Researcher: The target is a sterol-binding domain protein from Caldivirga.

Target sequence: MDLRYLSMSTSNDPYALIEAKVKEAEKLLSNVKGVKVFQFKGNDYEPFYVMVNNGSLTINKGIHSNPTLTIQVSGDVLAKLLNGQMDPVQAYLSGLIRLSGDLMEAMTLVSLITH

Starting minibinder: SEIQEAIDFLEDVLDNDTVDELTDEDADYLQREFEKYQDVLERDKNDPAVRRFFRLFFKLAERIKENQ

Predicted starting complex, target first:
């Protein structure tokens, strides 16, 4: 079995990467009150959003009608961020990420990504 | 300049550790400045003042998380 093939098919899918980390991310976000919606959009993956509901996380395909924060980022960059291969602030300063919505929630986003 | 005023504001909050004193008006100000300079950053990724503004903004966001 070629482990390179298995790694390529799962380790580069941002949706699958976040889904695999949900339980750990819930521990880091346990202090988040209310409902927060983090919408991910890029040209190379199906849009999805992460909903944080009083510390519980769900991940959903599609576009939410009223996200808290929208993150525009390619799937390649997002996968690198989720795998700890790229610093989020450096990625932002390099023009690889665009943010819109409630920008004070960016810290919650960093917790979601860097864990 | 406008950007230097924003940088000075962020430096003052961080240097004096007054994050808990930020008002809703301060948050609205920072929201508007972020959006303005995000557009500038996309046109010129090498502007030192714009890069400093964002580094300070994200440091503030990290400090807010630490205080929770």
């Amino acid at each position: 079995m070629d482990l390179r093939y298995l790694s390529m098919s799962t380790s580069n899918d941002p949706y699958a990467l976040i889904e695999a980390k949900v339980k750990e991310a819930e521990k880091l976000l346990s202090n988040v009150k209310g409902v927060k919606v983090f919408q991910f959009k890029g040209n190379d993956y199906e849009p999805f959003y992460v909903m944080v509901n009083n510390g519980s996380l769900t991940i959903n395909k599609g576009i939410h009608s009223n996200p808290t924060l929208t993150i525009q980022v390619s799937g390649d960059v997002l996968a690198k961020l989720l795998n700890g291969q790229m610093d989020p602030v450096q990625a932002y300063l390099s023009g690889l990420i665009r943010l819109s919505g409630d920008l004070m929630e960016a810290m919650t986003l960093v917790s979601l990504i860097t864990h | 300049s406008e950007i230097q005023e924003a940088i000075d504001f962020l430096e003052d909050v961080l240097d004096n550790d007054t994050v808990d004193e930020l008002t809703d008006e301060d948050a609205d100000y920072l929201q508007r400045e972020f959006e303005k300079y995000q557009d500038v950053l996309e046109r010129d990724k090498n502007d030192p003042a714009v890069r400093r503004f964002f580094r300070l903004f994200f440091k503030l966001a990290e400090r807010i998380k630490e205080n929770q």

Modeller: All structures and binding outcomes here are computed, not measured.

Researcher: I'm deciding whether to order F34->Y/L41->M/R55->M/I64->Y. Is it predicted to bind better or worse than the starting design, our baseline?

Modeller: Far worse; predicted binding drops sharply. Binder F34 rests against target Y92, L99 and L103, while tyrosine there hydrogen-bonds to Y92 and leaves L99. Binder M41 adds contact with target L93, M55 only grazes it, and Y64 trades target M107 for M104. A hydroxyl may suit the greasy patch poorly, but the mutations can't be judged separately.

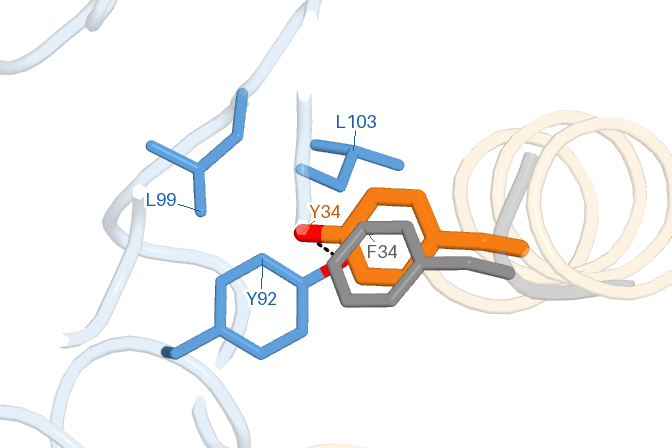
Binder F34->Y, with the old side chain gray, the new one orange, and target Y92, L99 and L103 blue. The close-ups each come from a single predicted structure, whose polar contacts are dashed; some don't hold up in repeat predictions, and the text doesn't count them.

Researcher: Does D39->S/F58->R lose or gain predicted affinity?

Modeller: It is predicted to lose a great deal. In the baseline, binder D39 forms a salt bridge with target R98, and binder F58 lies against target V89 and Y92. The variant can't be placed reliably, so its contacts are unknown. Burying arginine's charge could be costly, as could losing the salt bridge.

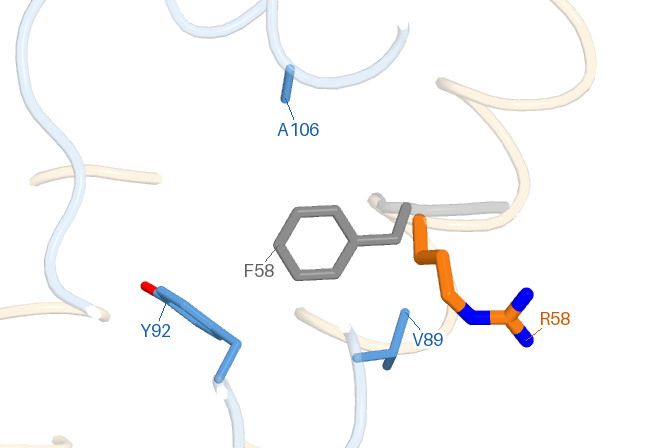
Binder F58->R, overlaid on the baseline pose, with target V89, Y92 and A106.

Researcher: Gain, loss or no change from A49->E?

Modeller: Essentially no change is predicted, so the baseline stays. Neither side chain at this position in the binder's third helix keeps steady contact with the target.

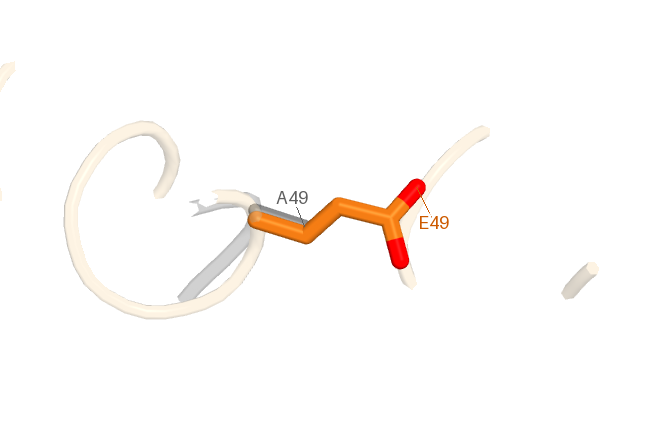
Binder A49->E, with no target residue close enough to draw.

Researcher: Evaluate the effect of F58->I on modelled affinity.

Modeller: Modelled affinity decreases sharply. Isoleucine still touches target V89 but loses Y92. Since both side chains are hydrophobic, the ring's reach and flat shape probably matter here.

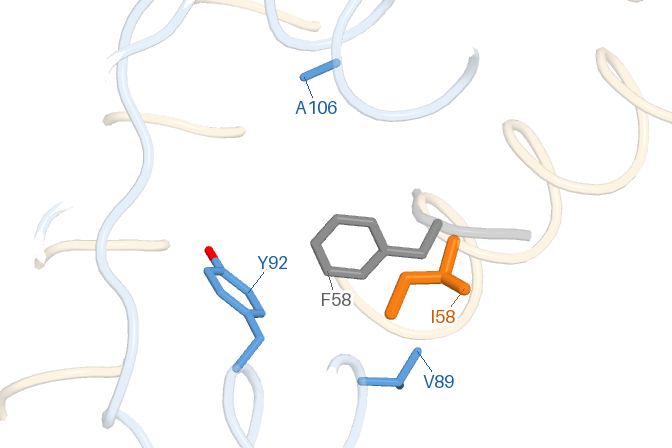
Binder F58->I with target V89, Y92 and A106.

Researcher: Is F54->T likely to hurt the interaction?

Modeller: Yes, it is predicted to hurt. Like phenylalanine, threonine at this third-helix position touches target Y92 and L93, but it is smaller and more polar, and probably covers them less well. Target L99 also swaps binder F34 for Q38, and binder I64 picks up target M104.

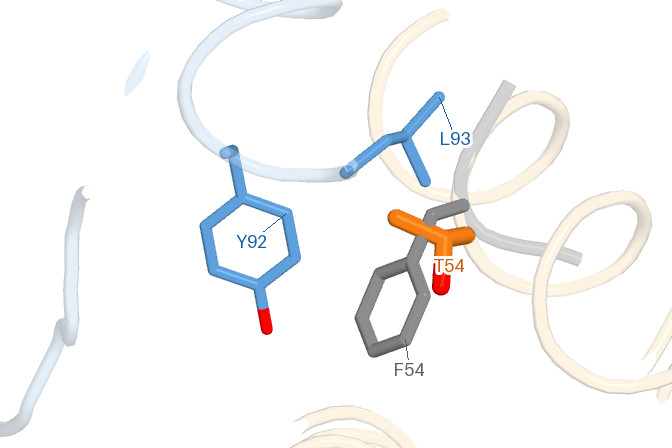
Binder F54->T with target Y92 and L93.

Researcher: Is the L41->K version expected to be a better binder than the baseline?

Modeller: No, it's predicted to be poorer. L41, in the binder's second helix, leans on target Y92, whereas lysine finds no lasting contact. Binder E42 also loses its packing and salt bridge with target R98, and binder K45 leaves target S94. The leucine may steady this whole edge of the interface.

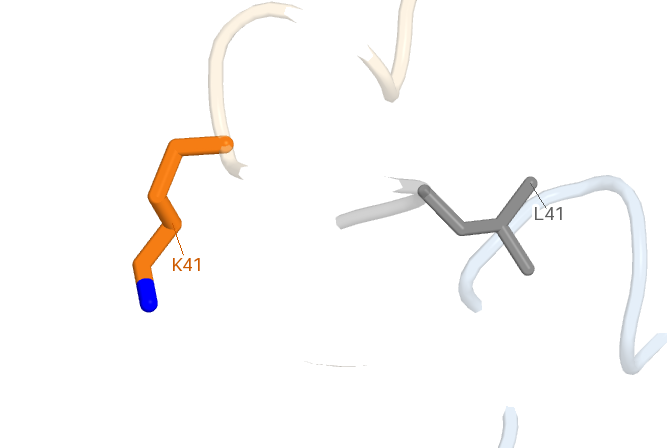
Binder L41->K, with the old binder overlaid on the new pose and no target residue close enough to draw.

Researcher: Would F34->L/A61->Y be expected to bind better or worse?

Modeller: Far worse in the prediction. Binder L34 keeps target L103 but loses Y92 and L99, while binder position 61 touches target M107 as either residue. The missing ring at 34 is a plausible cause, though the bulky Y61 could contribute.

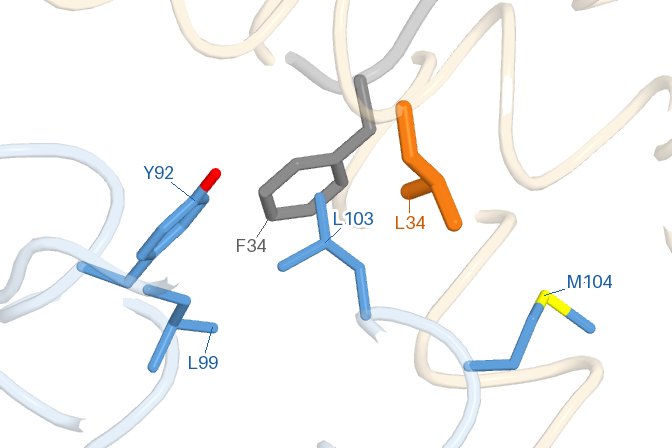
Binder F34->L with target Y92, L99, L103 and M104.

Researcher: Does K65->Y lose or gain computed affinity?

Modeller: It gains computed affinity and becomes the baseline. The lysine, near the end of the binder's third helix, lies against target M107; tyrosine settles against target S111 instead. Binder F58 also reaches target V110 and T114, and binder E62 meets target H115. The ring may help seat the two helices against each other.

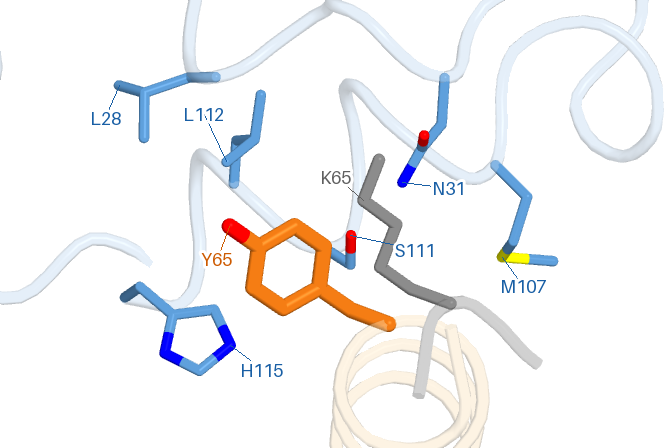
Binder K65->Y with target residues including M107, S111, L112 and H115.

Researcher: Gain, loss or no change from Q31->K/E42->W/R51->L/R55->I?

Modeller: A large predicted loss. Binder K31 touches target L103 but lacks glutamine's hydrogen bonds to the G101 and L103 backbone. Binder W42 lies across target G95, I97 and R98 without the salt bridge. Binder L51 still touches target L93 but gives up the backbone hydrogen bond, and I55 only brushes that residue. Packing elsewhere shifts both ways. Together, this suggests that greasy contact doesn't repay the lost polar pairings.

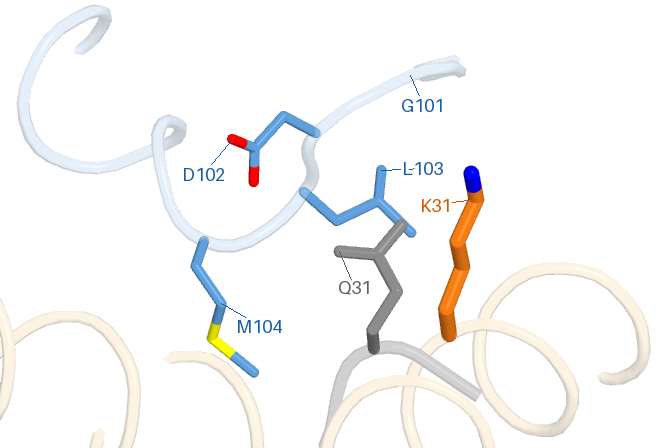
Binder Q31->K with target G101, D102, L103 and M104.

Researcher: Evaluate the effect of E35->Y/E42->Q/F58->L/Y65->F.

Modeller: Predicted affinity decreases. Binder Y35 reaches target L99 and S100 and hydrogen-bonds to the backbone of G101, a residue that glutamate only skims. Binder F65 spreads over target T108, S111 and L112. However, binder Q42 loses the salt bridge to target R98, L58 loses target Y92 and T114, and Q31 loses its bond to target G101. Those losses may outweigh the additions.

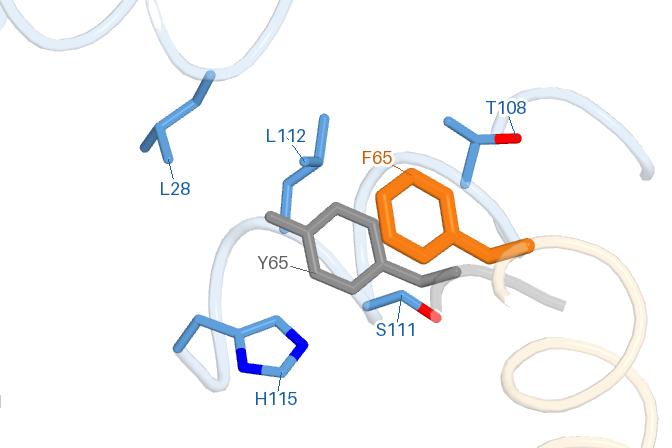
Binder Y65->F with target residues including T108, S111 and L112.

Researcher: Is F34->V likely to hurt the interaction?

Modeller: Yes, it is predicted to hurt badly. Valine retains target L103 but loses Y92 and L99, and the binder's third helix loses target T114 and H115. This round isolates position 34, where a short, branched side chain apparently can't span the patch.

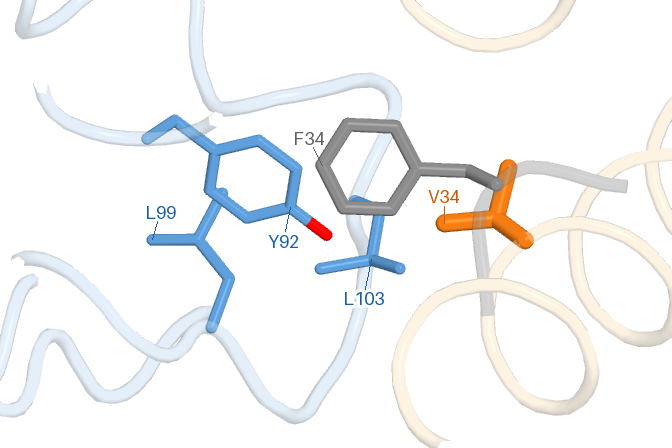
Binder F34->V with target Y92, L99 and L103.

Researcher: Is A27->K/E33->M expected to be a better binder than the baseline?

Modeller: Yes, it's the better binder in the prediction, and both second-helix mutations carry forward. Binder position 27 touches target M104 before and after, and position 33 has no steady contact either way. Binder L30 gains target M104, while contacts with target V110, T114 and H115 disappear. These changes don't clearly explain the gain.

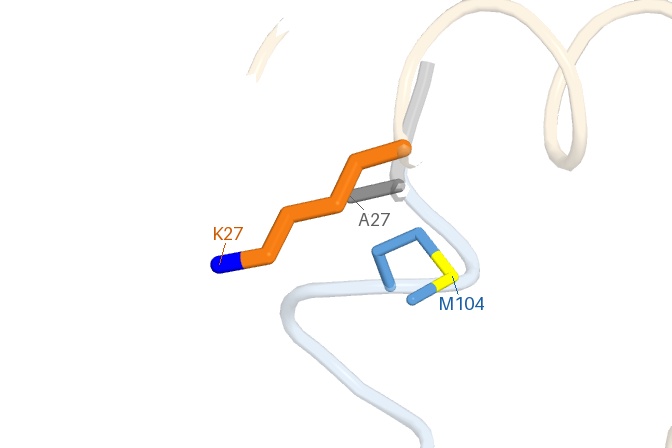
Binder A27->K with target M104.

Researcher: Should I expect F34->M to bind better or worse?

Modeller: Far worse; predicted binding drops steeply. There is no dependable pose to compare with phenylalanine's hold on target Y92, L99 and L103. Methionine is long and hydrophobic but flexible, so the rigid ring itself seems important.

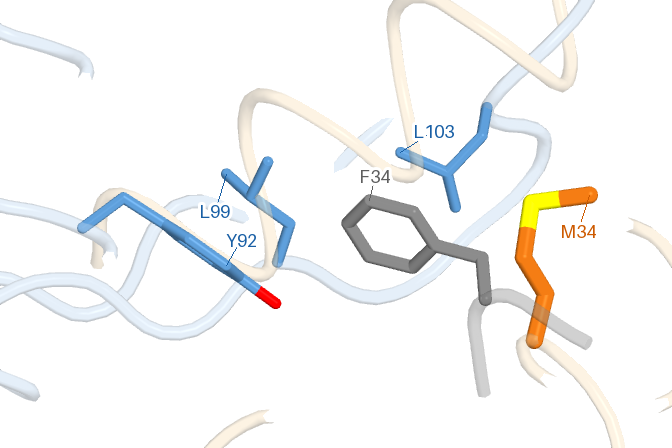
Binder F34->M, overlaid on the baseline pose, with target Y92, L99 and L103.

Researcher: Does Q31->F/F34->Y/L41->I/Q68->L lose or gain predicted affinity?

Modeller: It is predicted to lose heavily, and its placement is too uncertain to assign contacts. In the baseline, binder L41 touches target Y92 and L93, and the terminal Q68 just grazes target N31. Phenylalanine can't reproduce binder Q31's hydrogen bonds to the target backbone, and the sensitive F34 changes again. Either could matter, but neither is isolated.

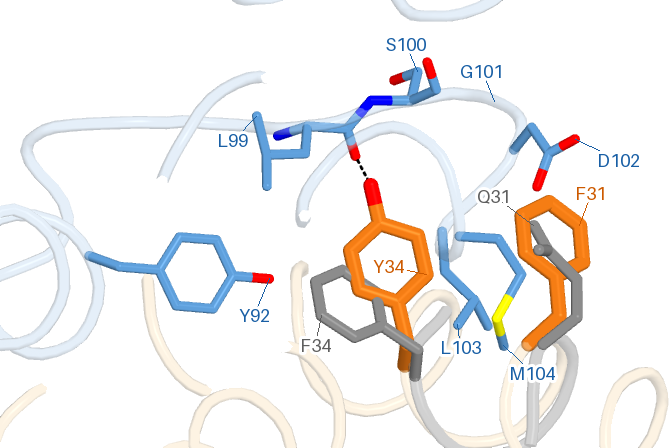
Binder Q31->F/F34->Y with target residues including Y92, L99, G101 and L103.

Researcher: Gain, loss or no change from K27->L/K36->R/K45->P/Y65->K?

Modeller: A predicted loss. Binder position 27 still touches target M104, and 36 still lacks a steady partner. In the binder's loop, K45 rests on target S94 and G95, whereas proline only skims L93. Binder position 65 moves from target T108 to M107. Undoing the earlier favorable tyrosine is a likely cost, and proline may also constrain the loop.

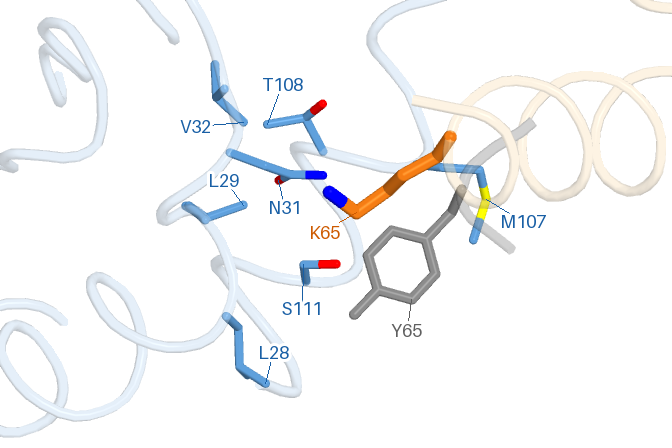
Binder Y65->K with target residues including M107, T108 and S111.

Researcher: Evaluate the effect of K45->N.

Modeller: There is no discernible effect on predicted affinity, so the baseline stays. Asparagine replaces packing against target S94 and G95 with a hydrogen bond to the S94 backbone, while binder K27 loses target M104. The exchange seems roughly even.

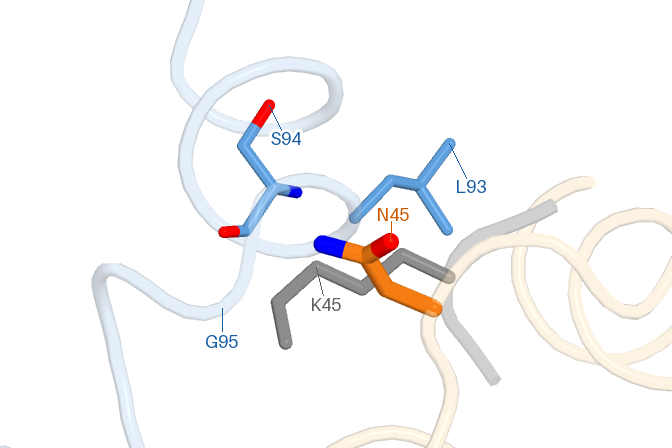
Binder K45->N with target L93, S94 and G95.

Researcher: Is K27->L/K45->L/D47->N/A61->L likely to hurt the interaction?

Modeller: No, it is predicted to help, and this becomes the baseline. Binder L61 spans target M104 and M107, where alanine reaches only M107. Binder L27 stays on target M104, though L30 leaves it. In the binder's loop, L45 keeps target S94 but not G95, and position 47 still has no steady contact. Leucine against the methionines is a plausible benefit, but no mutation can take sole credit.

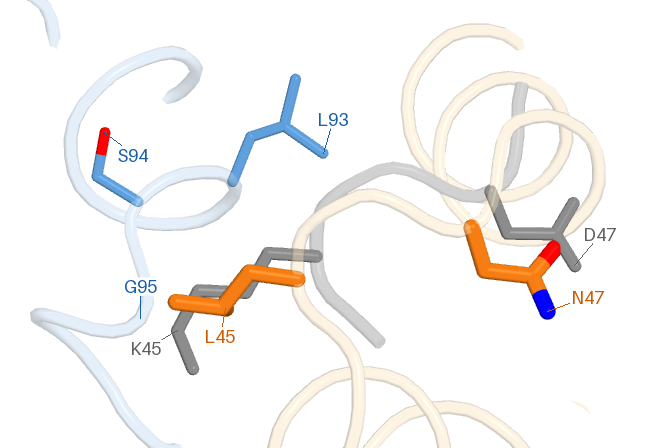
Binder K45->L/D47->N with target L93, S94 and G95.

Researcher: Is Q31->R/Q38->I expected to be a better binder than the baseline?

Modeller: No, it's predicted to be far poorer, with no trustworthy pose. In the baseline, binder Q31 hydrogen-bonds to the target backbone at G101 and L103, and binder Q38 bonds to target Y92 and the L99 backbone. Glutamine's amide both donates and accepts hydrogen bonds. Arginine's side chain only donates and isoleucine's does neither, which may explain the loss.

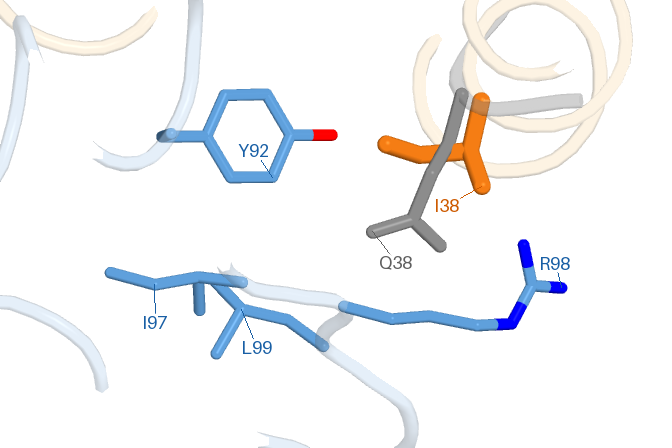
Binder Q38->I, overlaid on the baseline pose, with target Y92, I97, R98 and L99.

Researcher: Which design is best overall?

Modeller: The one carrying A27->L/E33->M/K45->L/D47->N/A61->L/K65->Y relative to the start. It is predicted to bind far better than the starting design, and its interface is modelled with confidence. Binder Y65 now rests on target M107 and hydrogen-bonds to S111.

Final sequence: SEIQEAIDFLEDVLDNDTVDELTDEDLDYLQRMFEKYQDVLERDLNNPAVRRFFRLFFKLLERIYENQ

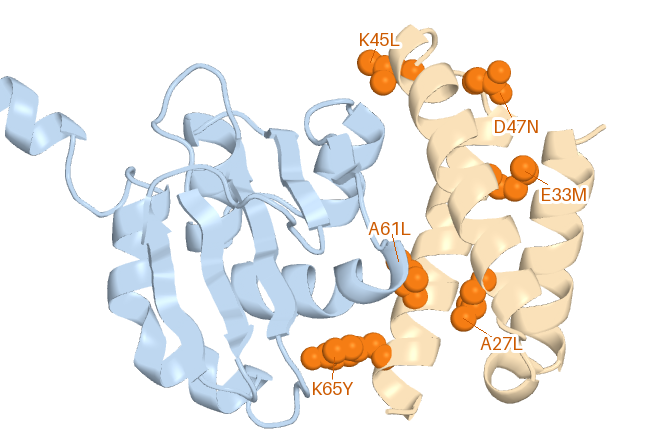
The final complex, with the target pale blue, the binder pale orange, and side chains that differ from the start as orange spheres.

Researcher: What does this target want from a binder?

Modeller: The predictions favor a hydrophobic core of binder F34, L41, F54 and F58 around target Y92 and its neighbors V89, L99 and L103. Single mutations support each position, most strongly the rings at 34 and 58. They argue against aliphatic replacements for those rings, a small polar residue at 54, or lysine at 41. Tyrosine at 34 also fares poorly, though it appears only alongside other mutations.

Around that core, the favored designs keep polar partners: binder Q31, Q38 and R51 for the target's backbone, and the acidic D39 and E42 for target R98. Replacing them goes with weaker predicted binding, although that evidence comes entirely from combined mutations.

At the edge, the predictions favor tyrosine at binder 65, beside target M107 and S111. They also favor a set of mutations that puts leucines at binder 27 and 61 against target M104, without separating their contributions. Binder positions 45 and 49 look more forgiving, accepting asparagine and glutamate respectively with little predicted change.